# Designing a nanobody against a Flavobacterium methyltransferase

A phenylalanine projects from a helix of the target, a type 11 methyltransferase from Flavobacterium, with aliphatic and charged side chains around it. The binder, a nanobody (VHH), is modelled against this patch with its three binding loops, CDR1 to CDR3.

Target sequence: MVFVFKTNIDSVSKVKKVTPKLNRLFPNSKWNFDLEDCDNILRFECKDDIIEKVIFLLKVIGFECEAL

Starting nanobody: QVQLQESGGGLVQAGGSLRLSCTTSGFTSSISIISWFRQAPGEEREFVGAILVDLDLTYYADSVKGRFTISRDNAKNTFYLQMNSLKTEDTAVYYCAAPNPYGSSFTSPGYYDYWGQGTQVTVSS

A model of the two together, with the target as the first chain:
Amino acid sequence: MVFVFKTNIDSVSKVKKVTPKLNRLFPNSKWNFDLEDCDNILRFECKDDIIEKVIFLLKVIGFECEAL
Amino acid sequence: QVQLQESGGGLVQAGGSLRLSCTTSGFTSSISIISWFRQAPGEEREFVGAILVDLDLTYYADSVKGRFTISRDNAKNTFYLQMNSLKTEDTAVYYCAAPNPYGSSFTSPGYYDYWGQGTQVTVSS
Repeated sequence: MVFVFKTNIDSVSKVKKVTPKLNRLFPNSKWNFDLEDCDNILRFECKDDIIEKVIFLLKVIGFECEAL
Repeated sequence: QVQLQESGGGLVQAGGSLRLSCTTSGFTSSISIISWFRQAPGEEREFVGAILVDLDLTYYADSVKGRFTISRDNAKNTFYLQMNSLKTEDTAVYYCAAPNPYGSSFTSPGYYDYWGQGTQVTVSS
């Protein structure tokens, strides 16, 4: 399944800040950021529904996101 | 029969500590988030903190950061709110809540369909 989020992660520096946590907490998921999109899209490919977990994690780190 | 039940409230002096418990039962699937809210007389319910159960991540309101800690007992489906360095402004009825996972932000009361009855915490000077 593919999950898409609008985020406020709008720079490479911010992507680098979240990357270790995403890799540690979702090691079996493929994900990427599209910073060329005005909504700073985070895309997840995962078998499980991870929407709540991603929203919670980003808020803990100090960012926001909204599932699309 | 989904149920949440708080316990451990009471009277405590400022600077003191209390530990609240939230016992969960009757859920047909794993609980994803457990949150604590509080409500002082005449006020709206205020977010205190939450735990994302699968990842053991916690998030706290700024007013309680560094003083309150959420934890869990895996064997008993019990969640705890450890409250340290209590202030008179922490006086409220404390509720635990579990979500309907669709809709608003997990810090909003509207995210949650299941609520306990509440436990009174009174902090005296």

Every structure and binding change here is a computed prediction, not a measurement. Numbering is sequential along each chain and follows no antibody scheme. Each candidate makes replacements in the baseline, the best nanobody so far, and is compared with it.

## The loops around target Phe56

Q: Binder Ala50 and Leu52 lie against target Phe56, Leu52 also meets target Lys53, and binder Thr107 grazes target Lys59. What do Ala50→Trp, Leu52→His and Thr107→Tyr do?

A: Predicted binding is greatly reduced, and the candidate cannot be placed reliably on the target. Tryptophan may be too large for the space alanine occupies, although its effect is not isolated.

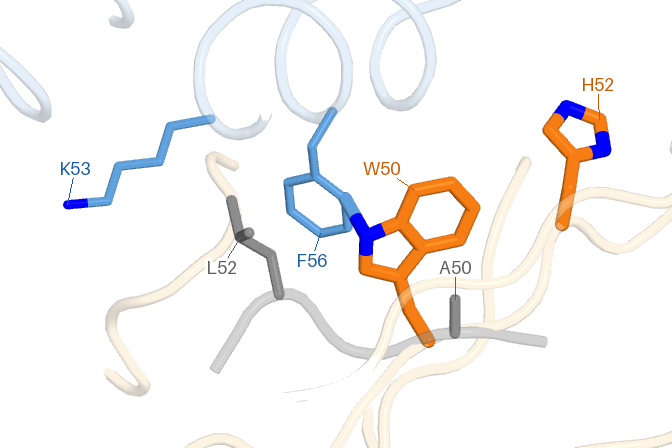
Ala50→Trp and Leu52→His near target Lys53 and Phe56, with old side chains gray, new ones orange and target residues blue. The close-ups each come from a single predicted structure, whose polar contacts are dashed; a bond that most other predictions lack is treated as absent in the text.

Q: Binder Ser32 hydrogen-bonds to target Glu52, Pro99 brushes it, and Pro101 makes no lasting contact. How does a candidate with Ser32→Tyr, Pro99→His and Pro101→His fare?

A: The calculation strongly disfavors it and leaves its position uncertain. Tyrosine may not reproduce serine's short-reach hydrogen bond, and removing both prolines could reshape CDR3.

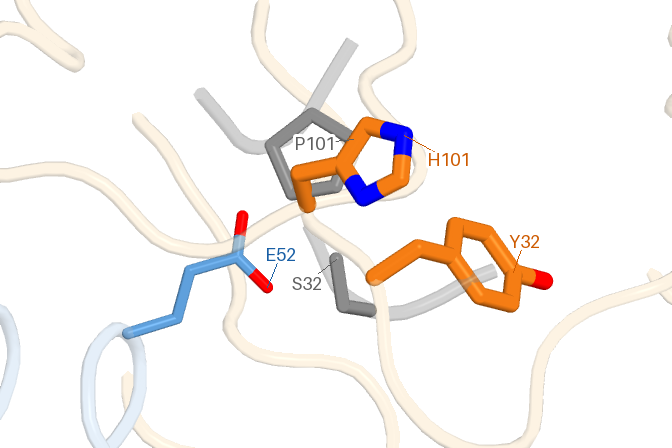
Ser32→Tyr and Pro101→His, laid onto the baseline pose, with target Glu52.

Q: Binder Ile51 skims target Phe56, binder Leu57 rests against target Phe56 and Leu57, and binder Tyr111 hydrogen-bonds to target Glu52. What follows from Ile51→Leu, Leu57→Gln and Tyr111→Phe?

A: This candidate is predicted to bind much more weakly, and no dependable complex emerges. A polar amide in a hydrophobic patch could be costly, as could losing the tyrosine hydroxyl.

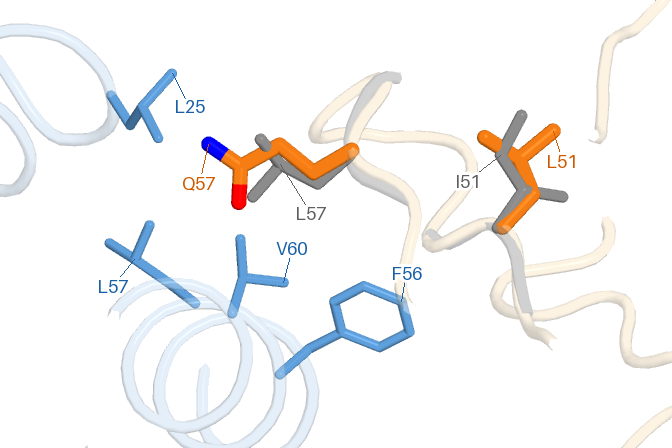
Leu57→Gln and Ile51→Leu, overlaid on the baseline pose, with target Leu25, Phe56, Leu57 and Val60.

Q: Binder Leu52, Leu57 and Phe106 all touch target Phe56. What happens with Leu52→Val, Leu57→Gly and Phe106→Val?

A: Predicted binding falls steeply, and the new contacts are unresolved. Every replacement shrinks a side chain, probably stripping hydrophobic cover from the target's ring.

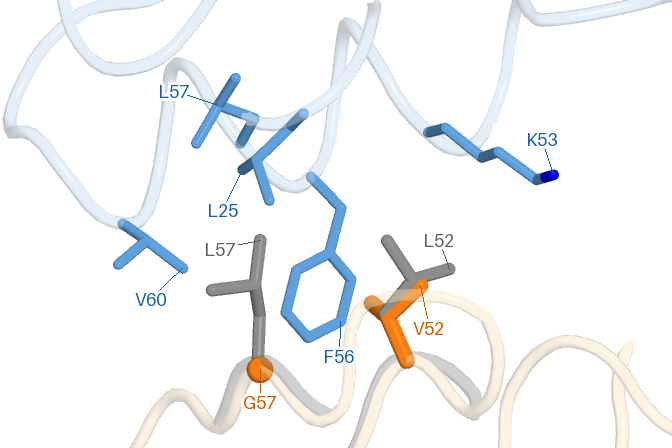
Leu52→Val and Leu57→Gly, superimposed on the baseline pose, with target Leu25, Lys53, Phe56, Leu57 and Val60.

## CDR2, CDR3 and the helix bearing target Glu52

Q: Binder Leu52 contacts target Lys53 and Phe56, while binder Pro101 has no regular partner. What is the effect of Leu52→His with Pro101→Gly?

A: Predicted binding is greatly improved, and both replacements enter the baseline. His52 keeps leucine's contacts and adds a hydrogen bond to target Glu52. Binder Leu55 now reaches target Phe56 and binder Tyr102 reaches Glu52, although binder Asp54 loses its salt bridge to Lys53 and sits near the like-charged Glu52. Histidine's flat, polar ring plausibly suits this boundary between aromatic and charged surfaces, and glycine may help CDR3 adjust. The earlier loss with histidine therefore probably reflects the replacements accompanying it.

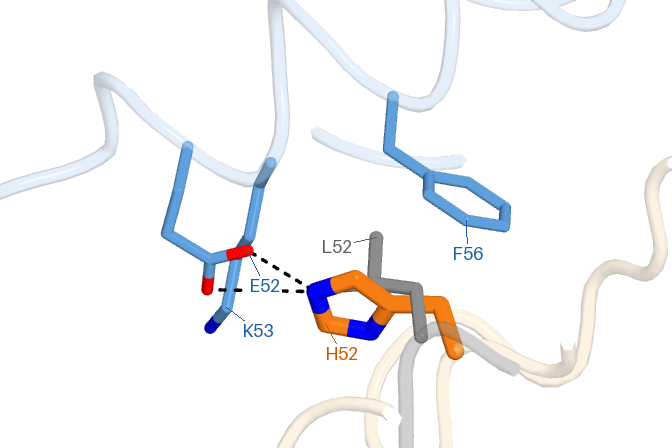
Leu52→His beside target Glu52, Lys53 and Phe56.

Q: Neither Ser104 nor Ser108 of the binder consistently touches the target. What comes of Ser104→Leu and Ser108→Arg?

A: Predicted binding is essentially unchanged, so the baseline stays. Neither new side chain engages the target, which likely explains the indifference.

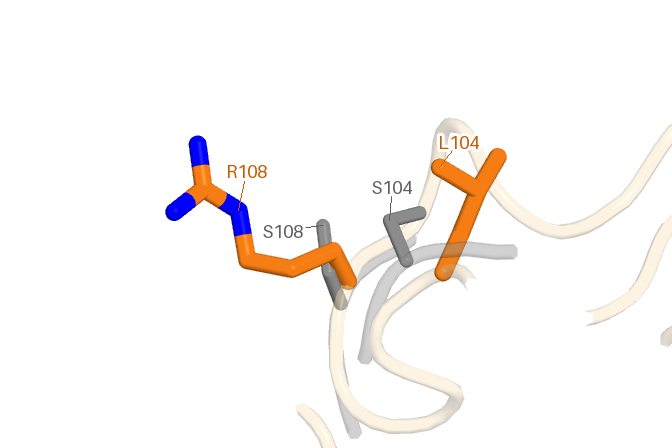
Ser104→Leu and Ser108→Arg, with no target residue near enough to draw.

Q: Binder Asp54 leans on target Lys53, binder Tyr102 leans on target Glu52, and binder Gly103 has no stable contact. How do Asp54→Asn, Tyr102→Ile and Gly103→Ala compare?

A: The candidate is predicted to bind more weakly. Ile102 still contacts Glu52 and Ala103 just reaches it, but Asn54 only grazes Lys53. Losing attraction to the lysine may outweigh any relief of repulsion from the glutamate.

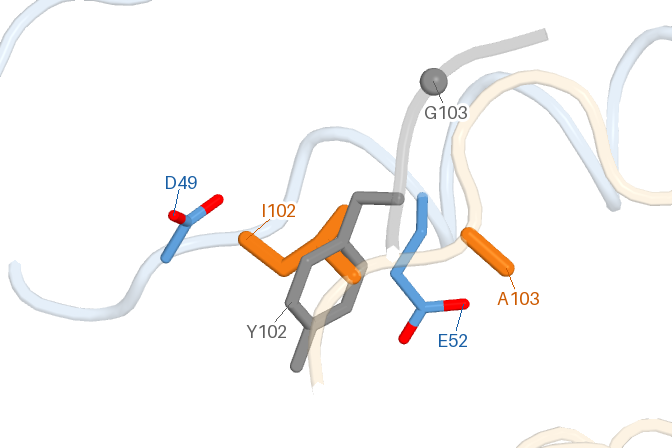
Tyr102→Ile and Gly103→Ala with target Asp49 and Glu52.

Q: Binder Ile33 and Ala50 adjoin target Phe56, and binder Tyr59 lies along target Lys59 and Val60. What do Ile33→Met, Ala50→Phe and Tyr59→Met bring?

A: They are heavily disfavored by the calculation, which finds no trustworthy arrangement. As with tryptophan, a large ring at binder position 50 may crowd Phe56, though losing tyrosine's broad face could also matter.

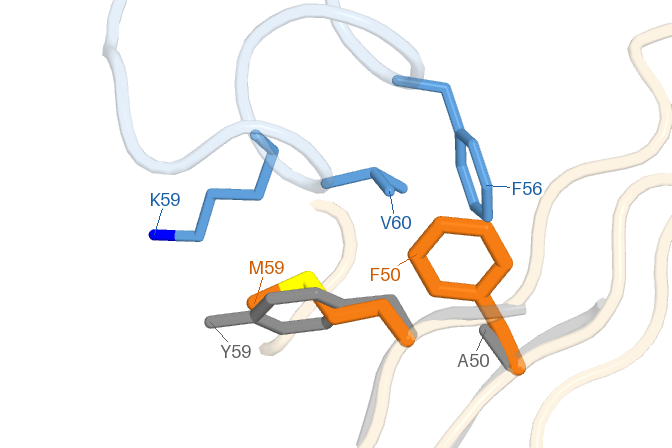
Tyr59→Met and Ala50→Phe, laid onto the baseline pose, with target Phe56, Lys59 and Val60.

Q: Binder His52 spans target Glu52, Lys53 and Phe56, binder Asp54 meets Lys53, and binder Ser105 has no settled partner. What about His52→Asn, Asp54→Ser and Ser105→Arg?

A: Predicted binding is reduced. Asn52 retains only the Phe56 contact, Ser54 scarcely reaches Lys53, and Arg105 stays unengaged. Binder Ile33 gains contact with Glu52, apparently too little to compensate. Asparagine can donate hydrogen bonds, but it seems to lack histidine's reach here.

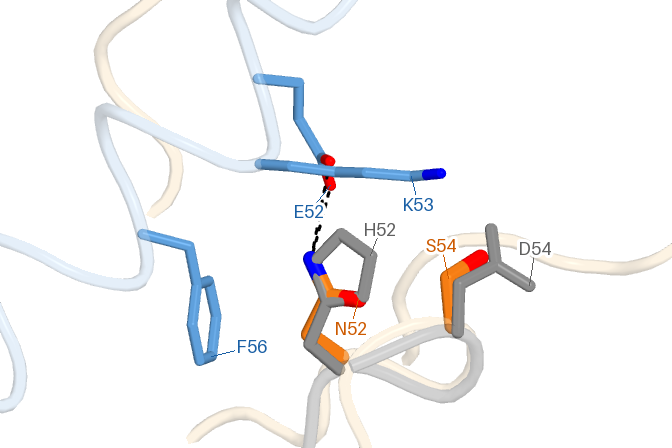
His52→Asn and Asp54→Ser near target Glu52, Lys53 and Phe56.

Q: Binder Tyr102 touches target Glu52, whereas binder Ile34 and Gly103 lack persistent target contacts. What results from Ile34→Val, Tyr102→Pro and Gly103→Asn?

A: The candidate is predicted to bind more tightly and becomes the baseline. Pro102 keeps the Glu52 contact, Asn103 lightly touches that residue, and binder Asp54 no longer sits close to its charge. A stiffer loop and less repulsion may contribute, but no single replacement can take the credit.

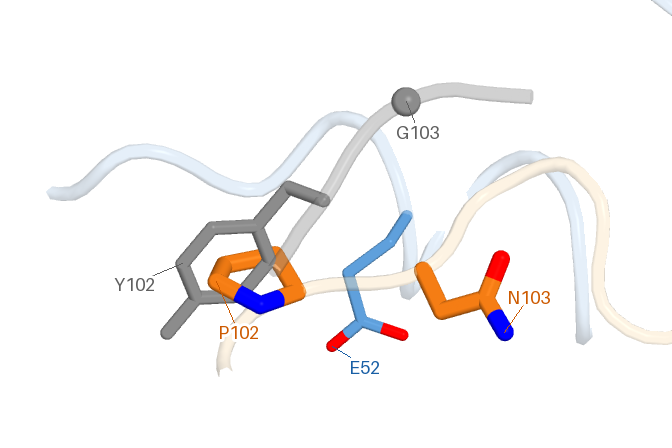
Tyr102→Pro and Gly103→Asn beside target Glu52, with the old binder laid onto the new pose.

## The helical face from target Ile51 to Val60

Q: Binder Ile33, Leu57 and Phe106 help enclose target Phe56. How does the design respond to Ile33→Asn, Leu57→Trp and Phe106→Ile?

A: Predicted binding drops sharply, with no reliable placement. Added polarity, extra bulk and the loss of phenylalanine's ring could each disturb the enclosure.

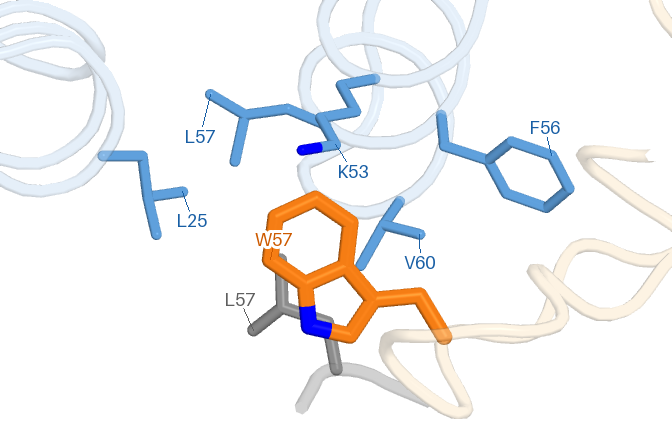
Leu57→Trp with target Leu25, Lys53, Phe56, Leu57 and Val60.

Q: Binder Thr58 has marginal contact with target Phe56 and Val60, as binder Asn103 does with target Glu52. What do Thr58→Leu and Asn103→Val change?

A: The calculation disfavors the pair. Both new side chains remain peripheral. Binder Ser32 gains a hydrogen bond to Glu52 and Ile33 a contact with it, but binder Pro102 loses its hold on Glu52 and Leu55 its hold on Phe56. Branched valine might alter the loop's shape, though these mixed changes offer no clear explanation.

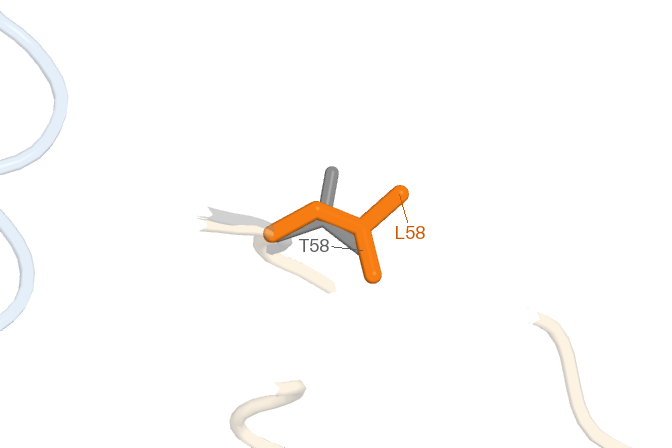
Thr58→Leu, with no target residue close enough to show.

Q: Binder Thr58 skims target Phe56 and Val60, binder Ser104 now meets target Glu52, and binder Ser105 remains unengaged. What happens with Thr58→Phe, Ser104→Leu and Ser105→Arg?

A: Predicted binding is improved, and all three are carried forward. Leu104 settles against target Ile51, Glu52 and Ile55, while Phe58 stays peripheral and Arg105 finds no steady partner. Binder Asn103 gains a backbone hydrogen bond to Glu52 and Ile33 a contact with it, although binder Leu55 leaves Phe56.

Burying leucine against the target's isoleucines is a plausible source of the gain. The same replacement makes no lasting contact in an earlier candidate, so its value may depend on the loop now containing Pro102 and Asn103.

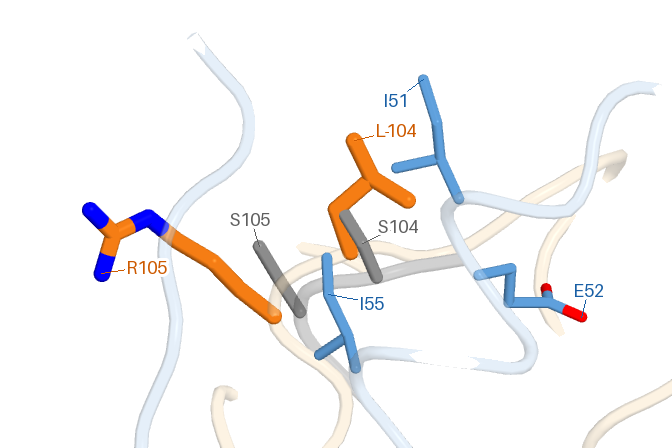
Ser104→Leu and Ser105→Arg with target Ile51, Glu52 and Ile55.

Q: Binder Ile33 contacts target Glu52 and Phe56, binder Leu57 contacts target Phe56 and Leu57, and binder Phe58 lies at the rim. How do Ile33→Glu, Leu57→Tyr and Phe58→Val fare?

A: Much weaker binding is predicted, and the geometry is too uncertain to read. Glutamate would bring negative charge beside Glu52, while tyrosine may fit poorly in leucine's place.

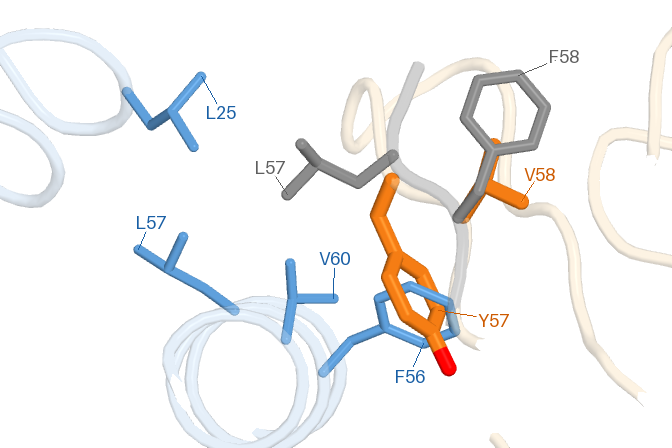
Leu57→Tyr and Phe58→Val, overlaid on the baseline pose, with target Leu25, Phe56, Leu57 and Val60.

Q: Binder Ile51 brushes target Phe56, and binder Leu104 covers target Ile51, Glu52 and Ile55. What follows from Ile51→Val and Leu104→Gly in the nanobody?

A: Predicted binding is reduced. Val51 keeps the same faint contact, but Gly104 merely grazes Ile55, and target Glu52 loses its contact with binder Ile33 and its backbone hydrogen bond with Asn103. This supports a role for leucine in burying surface and steadying CDR3, without isolating it.

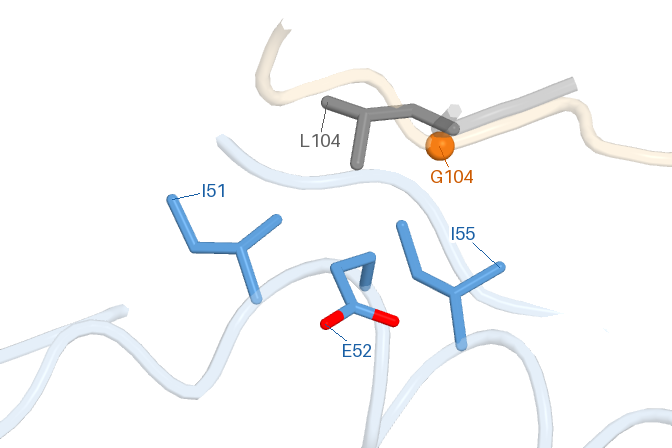
Leu104→Gly beside target Ile51, Glu52 and Ile55.

Q: Binder Leu57 sits against target Phe56 and Leu57, binder Gly101 just reaches target Glu52, and binder Leu104 lies across target Ile51, Glu52 and Ile55. What do Leu57→Phe, Gly101→Tyr and Leu104→Lys do?

A: This candidate is strongly disfavored by the calculation. Phe57 adds contacts with target Lys21, Leu25 and Val60, but Tyr101 has no stable partner and Lys104 retains only Ile55. Glu52 again loses the Ile33 contact and the Asn103 hydrogen bond. Disruption of CDR3 may outweigh the wider contact, or the larger ring may itself fit badly.

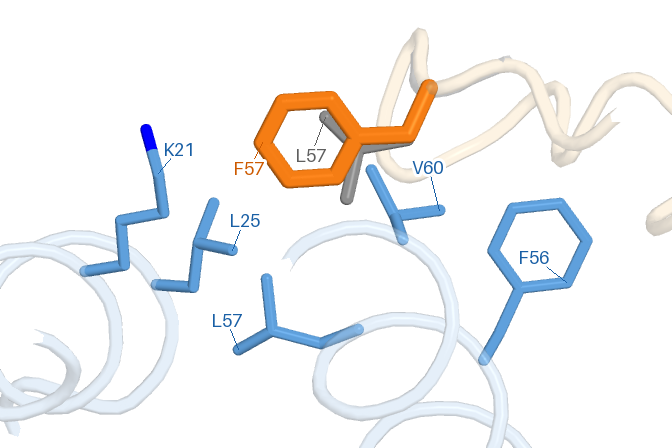
Leu57→Phe with target Lys21, Leu25, Phe56, Leu57 and Val60.

## The whole interface

The best design carries Ile34→Val, Leu52→His, Thr58→Phe, Pro101→Gly, Tyr102→Pro, Gly103→Asn, Ser104→Leu and Ser105→Arg. It is predicted to bind much more tightly than the starting nanobody, and its interface is modelled with confidence.

Final nanobody: QVQLQESGGGLVQAGGSLRLSCTTSGFTSSISIVSWFRQAPGEEREFVGAIHVDLDLFYYADSVKGRFTISRDNAKNTFYLQMNSLKTEDTAVYYCAAPNGPNLRFTSPGYYDYWGQGTQVTVSS

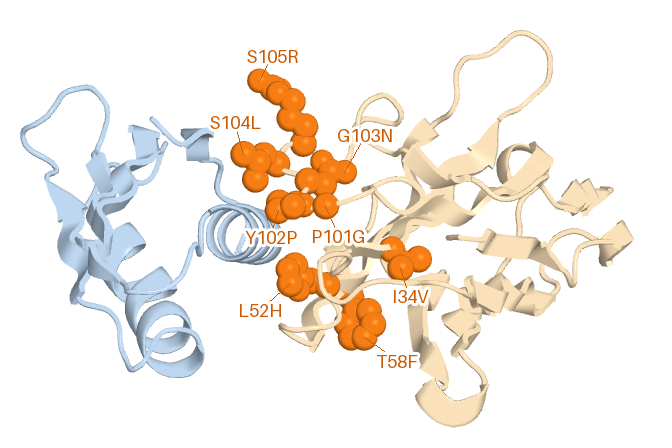
The final complex, with the target pale blue, the binder pale orange and side chains that differ from the start as orange spheres.

The predictions favor a close hydrophobic fit around target Phe56, supplied by the binder's aliphatic Ile33 and Leu57, small Ala50, and aromatic Tyr59 and Phe106. At the polar edge, they favor histidine at binder position 52, touching Phe56 and Lys53 while hydrogen-bonding to target Glu52. In CDR3, they favor Gly101, Pro102 and Asn103 followed by hydrophobic Leu104, a combination that makes a backbone hydrogen bond to Glu52 and covers target Ile51 and Ile55.

Because the replacements come in groups, what to avoid is an inference. The predictions disfavor candidates with large rings at binder position 50, polar or acidic residues at 33, smaller side chains at 106, or glycine or lysine in place of Leu104. Both candidates that replace binder Asp54 are disfavored, and every candidate that replaces binder Leu57, whether with something smaller, more polar or aromatic, is predicted to bind much more weakly.